Antibody Mutations at the Interface with a Paracoccus AsnC Family Regulator

The target is an AsnC family transcriptional regulator from Paracoccus, possibly a single domain of it. Its site is a largely acidic surface formed by two helical stretches and their neighbouring loops. The binder is an antibody Fv. All structures and binding effects described here come from prediction rather than experiment.

Target sequence: MRPVFVQFRCAPGKTYEVADAIYDREVVSELYSTSGDYDLIAKIYIPEEEDVGRFLAERLFDIEGINRTLTTMTFKAY

Starting Fv: VH: QVQLVESGPEMRKPGESLKISCKTSGYDEENHQVAWVRQLPGKGLQWMGIIHQKLGVKRYHPSVQGHVTMSTDSSLTTAYLQWSSLKASDTGIYYCARPDTEIFPDGAFASWGQGTLVTVSS VL: DIQLTQSPDSLAVSLGERATINCKSSQSLLGKFTGKNRLAWYQHKSGQPPKLLFFWADTRASGVSDRFSGSGSGTDFTLTIDNLQAEDVALYYCQHNKKGIINFGQGTKLEIK

The predicted pose of the binder on its target:
Amino acid sequence: MRPVFVQFRCAPGKTYEVADAIYDREVVSELYSTSGDYDLIAKIYIPEEEDVGRFLAERLFDIEGINRTLTTMTFKAY
Amino acid sequence: QVQLVESGPEMRKPGESLKISCKTSGYDEENHQVAWVRQLPGKGLQWMGIIHQKLGVKRYHPSVQGHVTMSTDSSLTTAYLQWSSLKASDTGIYYCARPDTEIFPDGAFASWGQGTLVTVSS
Amino acid sequence: DIQLTQSPDSLAVSLGERATINCKSSQSLLGKFTGKNRLAWYQHKSGQPPKLLFFWADTRASGVSDRFSGSGSGTDFTLTIDNLQAEDVALYYCQHNKKGIINFGQGTKLEIK
């Protein structure tokens, strides 16, 4: 399994509600609030055989209040 | 104010295709979700799934996965529910619904279509 | 999936009396970060779409009479209708919105005794 990082821009004033929904999907290992253009960052372990885009869309991206996402693939841990 | 207007009643035979529609008013780039909820004869309300019209992301209840398809038009104002092959057991009332922007997240539904009666019989 | 069980399946209550409908969830509906319960109540009259009564278990939706109240937390929730009126005859449903698959309770039929 390899970690993928997903940043979420939430609807104004809805960050805690979106965080609840993301957490409740039971797919994130870590979830943080962030500054800048995005409101949340999640660390998600995805099986190597899975299509990352489909995995995330099926489990997370239907959550109301997610306005934008940025997915960062990883290759090597240092 | 969100308004949802569904297509009119439909009568079909088993094995026929059908596509029903739900036209939504009011654009919001961040909040374009439509749910489908049905009531079969003698049964309670059943959530069938939800589609994010802008992103095209869908989630189906397992009980209808593979039997129905949700979609949206290119203008993001109309949601569709469609069967490629209807069963008599699909007879029922089909509602579209949308969450209010004040009750985020995860779909408590303040706005409902009027319902579409679908009758499937030989 | 999180299952909702309503009780009773039906009840008859005299005009002006109190009706009480319970909803029990197979898992807690409490939001970890918001502290709000992910439960809604609906009224469904024949020939009409469902009407939202409460969200977050106890928050009244717009246009809902003060005779209605929602309460409970975690796994046990209650809808109460005081001073029952003839117009309150309907089916009542609880609904959770947790974990991405939405389920309704089986419904409770309310009639005038």
């Amino acid at each position: 399994m390899r970690p993928v990082f997903v940043q979420f821009r939430c609807a104004p004033g809805k960050t805690y509600e979106v965080a609840d929904a993301i957490y409740d999907r039971e797919v994130v290992s870590e979830l943080y609030s962030t500054s800048g253009d995005y409101d949340l960052i999640a660390k998600i372990y995805i099986p190597e055989e899975e299509d990352v885009g489909r995995f995330l869309a099926e489990r997370l991206f239907d959550i109301e209040g997610i306005n934008r996402t940025l997915t960062t693939m990883t290759f090597k841990a240092y | 104010q969100v308004q949802l207007v569904e297509s009119g009643p439909e009568m079909r035979k088993p094995g026929e295709s059908l596509k029903i529609s739900c036209k939504t008013s009011g654009y919001d780039e961040e909040n374009h979700q439509v749910a489908w909820v049905r009531q079969l004869p003698g049964k309670g309300l059943q959530w069938m799934g939800i589609i994010h019209q802008k992103l095209g992301v869908k989630r189906y209840h397992p009980s209808v996965q593979g039997h129905v398809t949700m979609s949206t038009d290119s203008s993001l104002t109309t949601a569709y529910l469609q069967w490629s092959s209807l069963k008599a057991s699909d007879t029922g009332i089909y509602y579209c619904a949308r969450p209010d922007t004040e009750i985020f997240p995860d779909g408590a539904f303040a706005s409902w279509g009027q319902g579409t009666l679908v009758t499937v019989s030989s | 999936d999180i299952q909702l069980t309503q009780s009773p399946d039906s009840l008859a209550v005299s005009l002006g009396e109190r009706a009480t409908i319970n909803c029990k969830s197979s898992q807690s509906l409490l939001g970890k970060f918001t502290g709000k319960n992910r439960l809604a109540w609906y009224q469904h009259k024949s020939g009409q779409p469902p009407k939202l009564l409460f969200f977050w278990a106890d928050t009244r939706a717009s246009g809902v009479s003060d005779r209605f109240s929602g309460s409970g937390s975690g796994t046990d929730f209650t809808l109460t209708i005081d001073n029952l009126q003839a117009e309150d005859v309907a089916l009542y449903y609880c609904q959770h919105n947790k974990k991405g698959i939405i389920n309704f309770g089986q419904g409770t039929k309310l009639e005038i005794k």

The prefixes H: and L: mark the heavy and light chains, and target residues have none. Numbering is sequential along each chain. Initially, CDR-L1 lies along the helix spanning Y16 to D24, while CDR-H1 and CDR-H2 meet the stretch from A57 to E64. Each round mutates the parent sequence, the best design so far. Because mutations arrive in groups, explanations are inferences.

The first round combines H:P105V, L:T34S and L:G100E and is expected to enhance affinity. In CDR-L1, serine keeps the threonine's side-chain and backbone hydrogen bonds to D20. In CDR-L3, glutamate packs against R25, a complementary charge that glycine hardly reached. The CDR-H3 valine gives up the proline's contact with E17, but L:K36 now packs there, and H:Q33 gains a hydrogen bond to E64. All three mutations enter the parent sequence.

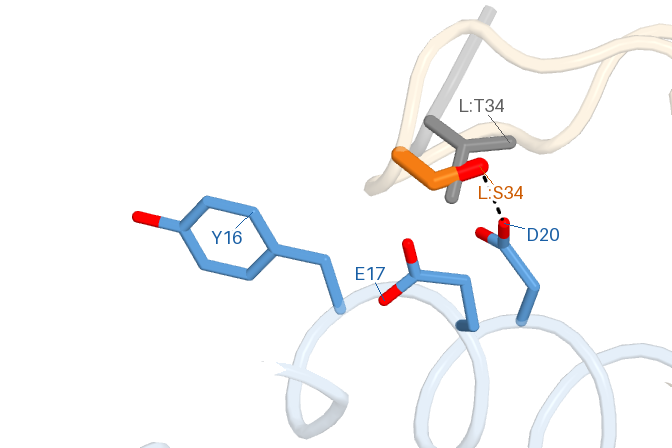
L:T34S beside Y16, E17 and D20, with the old side chain gray, the new one orange and target residues blue. In every panel, a dashed line is a polar contact in that particular model; the text counts only contacts that most of the models share.

With H:V57Y, L:K32P and L:S34L, the design ranks far worse. Proline, which has no amide hydrogen, loses the backbone hydrogen bond from L:32 to D20, and leucine cannot replace the serine's side-chain bond to the same aspartate. The CDR-H2 tyrosine reaches F61 and D62, but H:L55 and H:H52 lose their contacts with them. A poorer grip on D20 is one plausible cause.

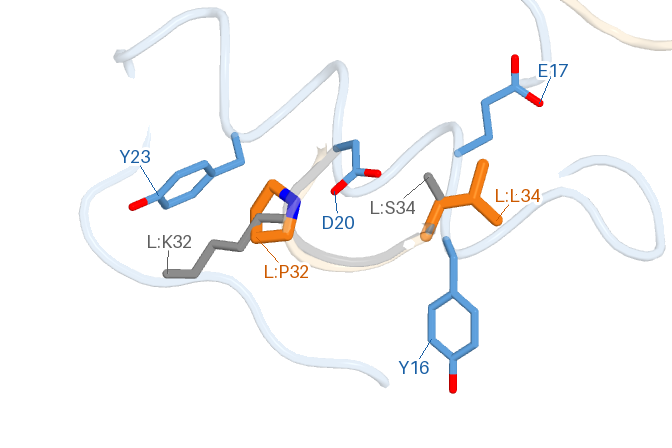
L:S34L and L:K32P with Y16, E17, D20 and Y23.

Round three, H:R59L with L:S34Q and L:R38Y, is predicted to diminish binding severely. The variant cannot be placed reliably on the target, so its contacts are unknown. In the parent sequence, H:R59 forms a salt bridge with D62 and L:R38 with D24. Neutral replacements cannot supply that charge pairing, and the small hydroxyl side chain beside D20 is also gone.

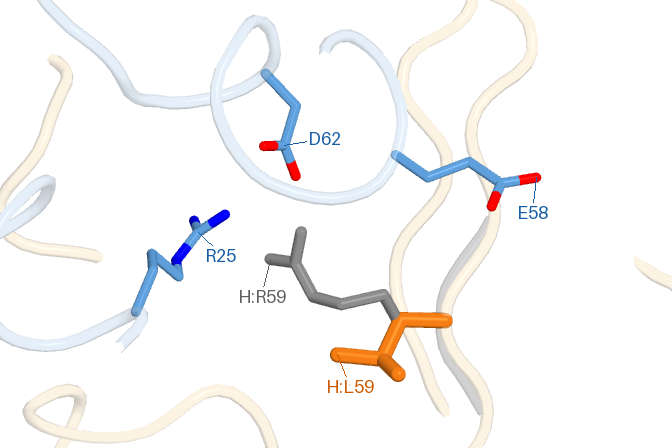
H:R59L, overlaid on the earlier design's pose, with R25, E58 and D62.

The combination of H:L55S, H:P99N and L:G31R is expected to be a much weaker binder. Arginine adds a salt bridge to D24 where glycine only grazed D20, and asparagine turns packing on E64 into a hydrogen bond. However, serine abandons the leucine's hydrophobic contact with F61, and H:D106 loses its salt bridge to R25. The new polar bonds apparently do not make up for disruption elsewhere.

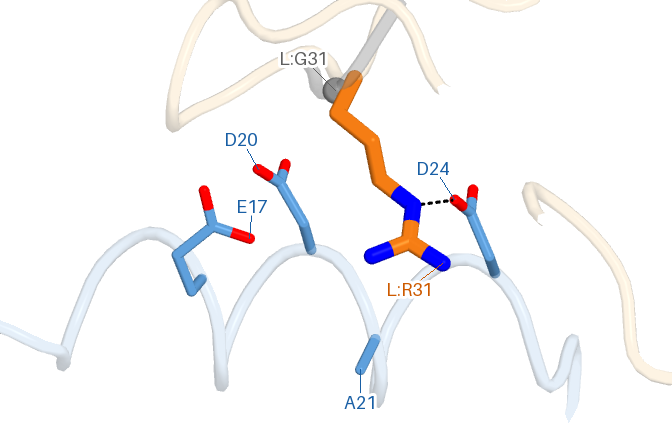
L:G31R with E17, D20, A21 and D24.

Introducing H:D106H, L:G31Y and L:S34M is expected to reduce affinity sharply. No dependable binding pose emerges. The mutations remove the negative charge paired with R25, take away the hydroxyl bonded to D20 and put a ring in place of glycine. Crowding between CDR-L1 and the helix is possible, though unconfirmed.

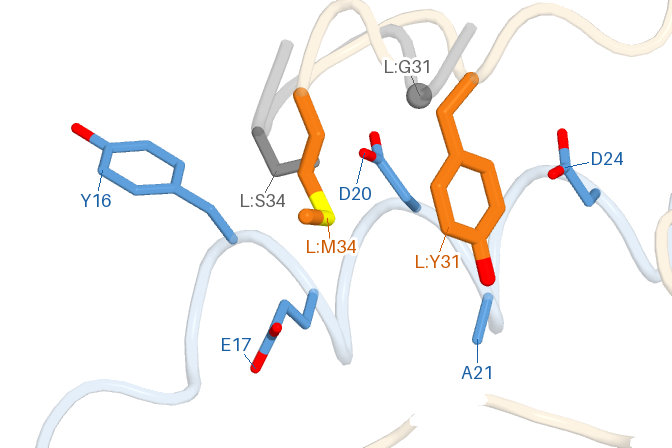
L:S34M and L:G31Y with Y16, E17, D20, A21 and D24.

Round six tests H:Q33N, L:K32R and L:E100G and ranks about the same as the parent sequence, which is retained. Asparagine preserves the glutamine's hydrogen bonds to E64 and the D62 backbone. Arginine keeps the backbone bond to D20 and adds a hydrogen bond to Y23. These conservative exchanges seem tolerated, although the added bond could be masking lost packing on R25 and the lost salt bridges of H:D106 and L:K98.

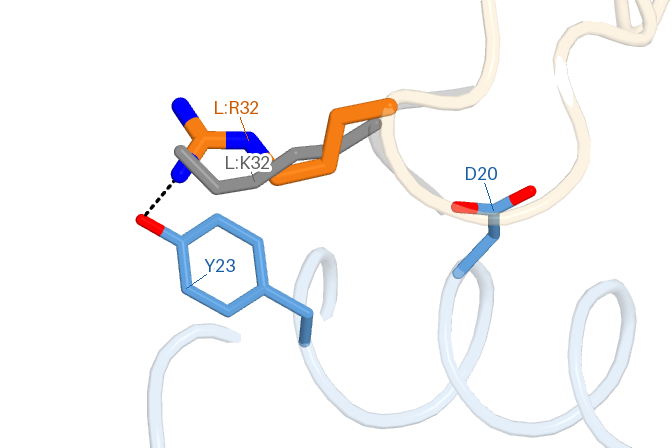
L:K32R with D20 and Y23.

The variant carrying H:R59I, H:F104G and H:D106N ranks worse. The salt bridges from H:59 to D62 and from H:106 to R25 disappear, and glycine leaves the surface at A11, K14 and G65 that phenylalanine covered. Removing H:R59 also removes a positive charge near R25, but any relief seems outweighed by these losses.

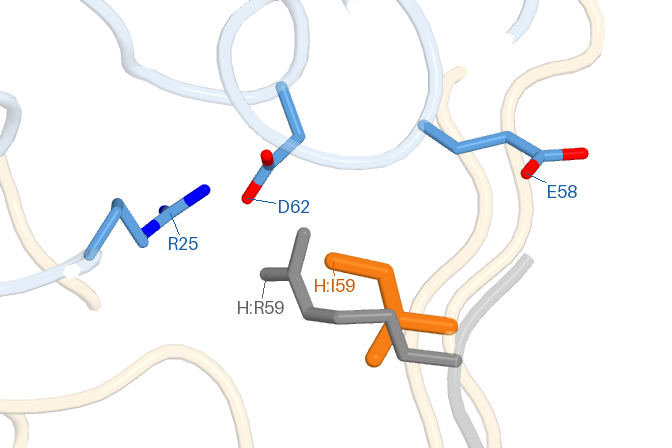
H:R59I with R25, E58 and D62.

Together, H:H32Y, H:P99R and L:K32I are predicted to boost binding. Isoleucine maintains the backbone bond to D20 and packs on the Y23 ring, suggesting that this position needs no charge. Neither histidine nor tyrosine at H:32 makes a lasting contact, and arginine only brushes E64, where proline packed, so direct contacts explain little of the gain. Elsewhere, H:F104 settles against E64 and L:E100 forms a salt bridge with the target's R59. This variant becomes the parent sequence.

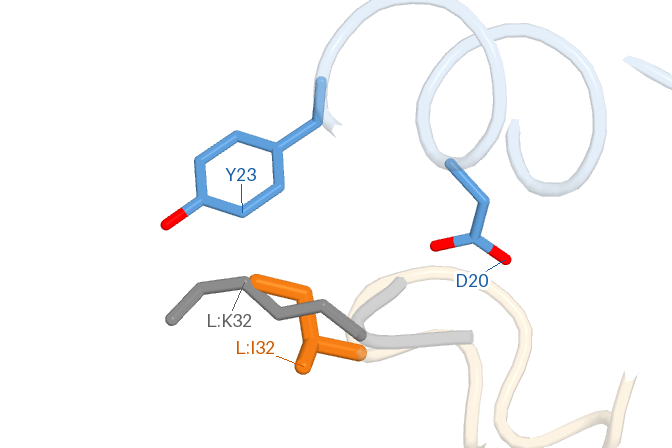
L:K32I with D20 and Y23.

For H:V57S, H:F104W and L:S34K, a large reduction in affinity is expected. The complex is too uncertain to read new contacts from. Serine offers less surface than the valine that packed on E58 and D62, and tryptophan is bulkier than the phenylalanine against E64 and G65. Lysine might seem suited to E17 and D20, but it may be too long for the serine's place.

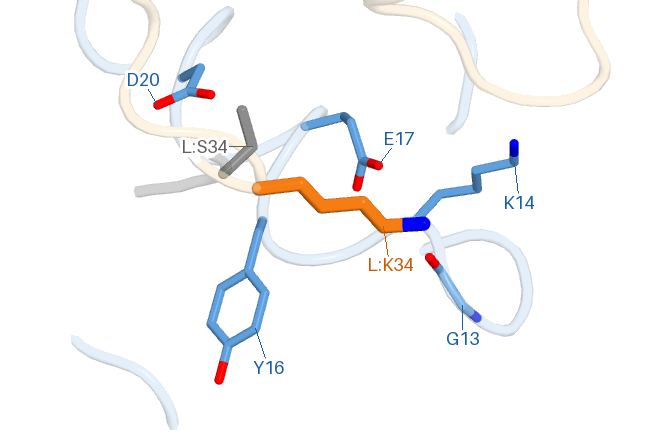
L:S34K, superimposed on the earlier design's pose, with G13, K14, Y16, E17 and D20.

Round ten brings H:E102L, H:F104Q and L:F33I, giving what is expected to be a weaker binder. CDR-H3 loses the backbone hydrogen bond from H:102 to K14 and most of the packing of H:104 on E64 and G65. At L:33, isoleucine still covers Y16, A19 and D20 but falls short of Y23, which L:I32 also releases. Both aromatic rings appear to provide coverage that their replacements lack.

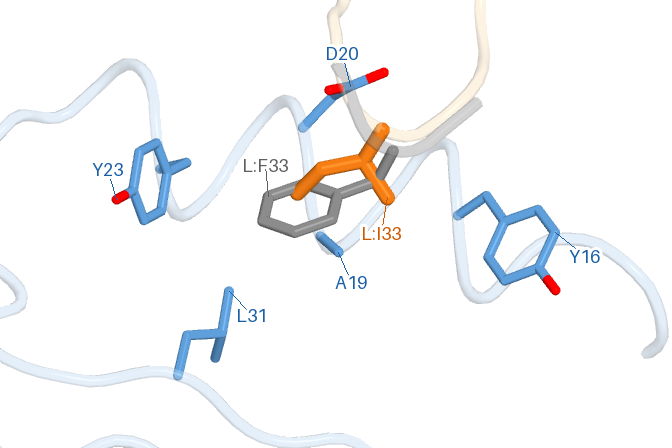
L:F33I with Y16, A19, D20, Y23 and the target's leucine 31.

Next, H:Y32F, H:Q33I and L:E100Y are predicted to diminish binding. H:32 remains out of steady contact. Isoleucine has no side-chain amide to bond with the D62 backbone, and tyrosine gives up the glutamate's salt bridges to R25 and R59. H:R59 also loses its bond to the E58 backbone. These charged parts of the site seem to prefer polar partners to added hydrophobic surface.

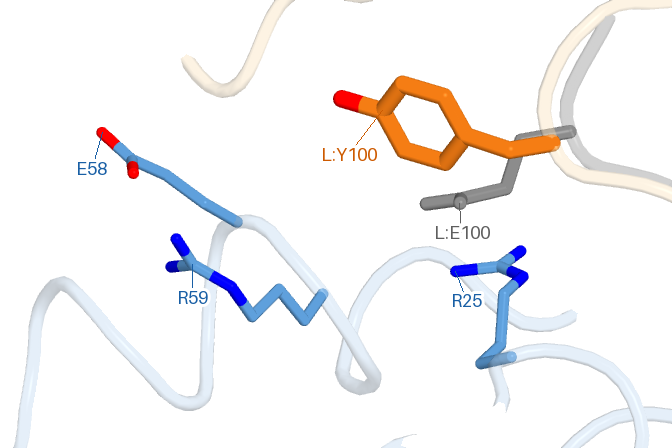
L:E100Y with R25, E58 and R59.

A design with H:Y32N, L:G31E and L:I32F ranks worse. Glutamate, unlike glycine, sets a negative charge beside D20 and D24, and the salt bridge between L:R38 and D24 is lost. Phenylalanine keeps neither the isoleucine's backbone bond to D20 nor its packing on Y23. With H:32 still making no steady contact, repulsion and a poorer CDR-L1 fit are the likelier causes.

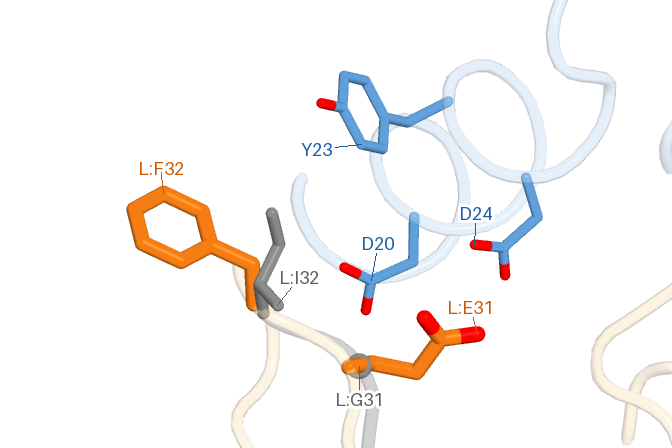
L:G31E and L:I32F with D20, Y23 and D24.

In round thirteen, H:E102D, L:I32D and L:E100N are expected to reduce affinity. Aspartate at L:32 keeps the contacts with D20 and Y23 but brings a like charge close to D24. Asparagine offers R25 a hydrogen bond in place of the glutamate's salt bridges, and the shorter H:102 loses its backbone bond to K14. Poorer charge matching probably contributes.

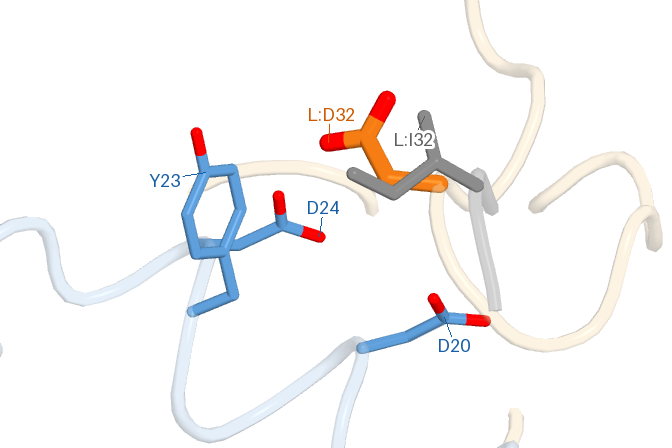
L:I32D with D20, Y23 and D24.

The mutations H:E30R, H:L55M and L:F33V are expected to yield a weaker binder. Valine retains the backbone bond to D20 but no longer packs on D20 or Y23, echoing the shortfall of isoleucine. Methionine stays on F61 while trading D62 for A57, and H:30 loses only a glancing contact with N67. The missing ring at L:33 is the clearest suspect.

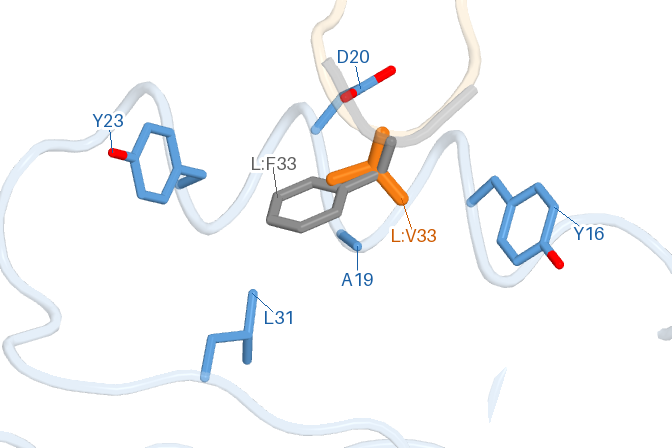
L:F33V with Y16, A19, D20, Y23 and the target's leucine 31.

Substituting H:Y32E, L:S34N and L:K98H is predicted to diminish binding greatly. Although polar, asparagine does not reproduce the serine's side-chain bond to D20. The salt bridges from L:K36 to E17 and from L:E100 to R59 also vanish. Histidine adds a hydrogen bond to D24, where lysine simply packed, apparently without compensating. H:32 again has no stable contact, though added negative charge may be unwelcome near this acidic site.

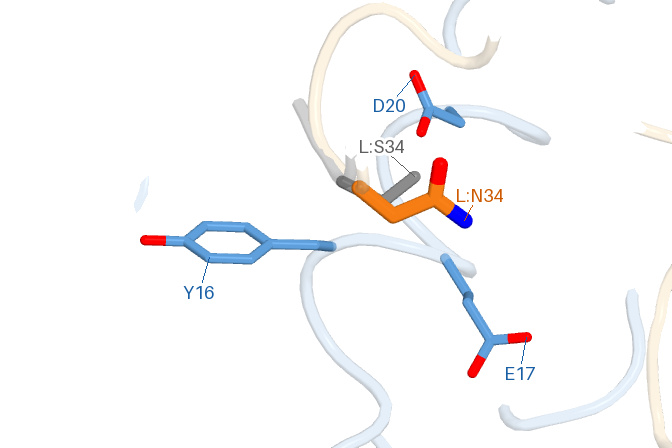
L:S34N with Y16, E17 and D20.

The best design overall comes from round eight and carries H:H32Y, H:P99R, H:P105V, L:K32I, L:T34S and L:G100E. It ranks far better than the starting Fv, although its modelled interface is only moderately certain.

Final Fv: VH: QVQLVESGPEMRKPGESLKISCKTSGYDEENYQVAWVRQLPGKGLQWMGIIHQKLGVKRYHPSVQGHVTMSTDSSLTTAYLQWSSLKASDTGIYYCARRDTEIFVDGAFASWGQGTLVTVSS VL: DIQLTQSPDSLAVSLGERATINCKSSQSLLGIFSGKNRLAWYQHKSGQPPKLLFFWADTRASGVSDRFSGSGSGTDFTLTIDNLQAEDVALYYCQHNKKEIINFGQGTKLEIK

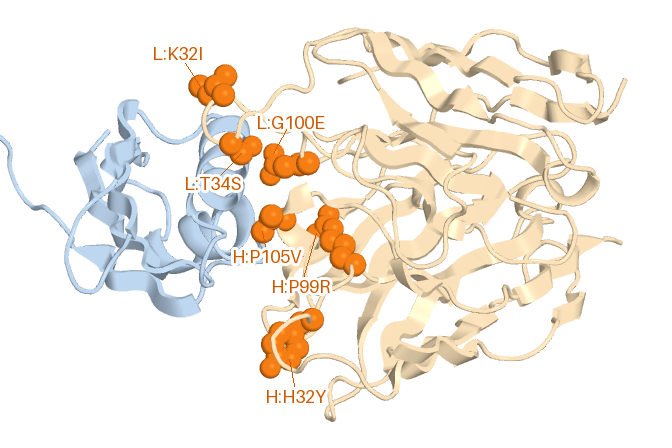
The whole final complex, with the target pale blue, the binder pale orange and side chains that differ from the start as orange spheres.

The predictions favor a binder that holds D20 through backbone hydrogen bonds from L:32 to L:34 and a small hydroxyl side chain at L:34. Every variant without serine or threonine there ranks far worse, though always alongside other mutations. L:33 appears to need an aromatic ring spanning Y16, A19 and Y23, while L:32 accepts isoleucine, lysine or arginine against Y23. In the heavy chain, the favored residues are an amide at H:33 for the D62 backbone, leucine at H:55 for F61 and phenylalanine at H:104 for E64 and G65.

Around these contacts, the predictions favor matched charges: L:K36 with E17, L:R38 with D24, L:K99 with E26, H:R59 with D62 and, less decisively, L:E100 with R25 and R59. They argue against acidic residues at L:31 or L:32, proline or phenylalanine at L:32, larger side chains at L:31 or L:34, and trading these charged residues for hydrophobic ones.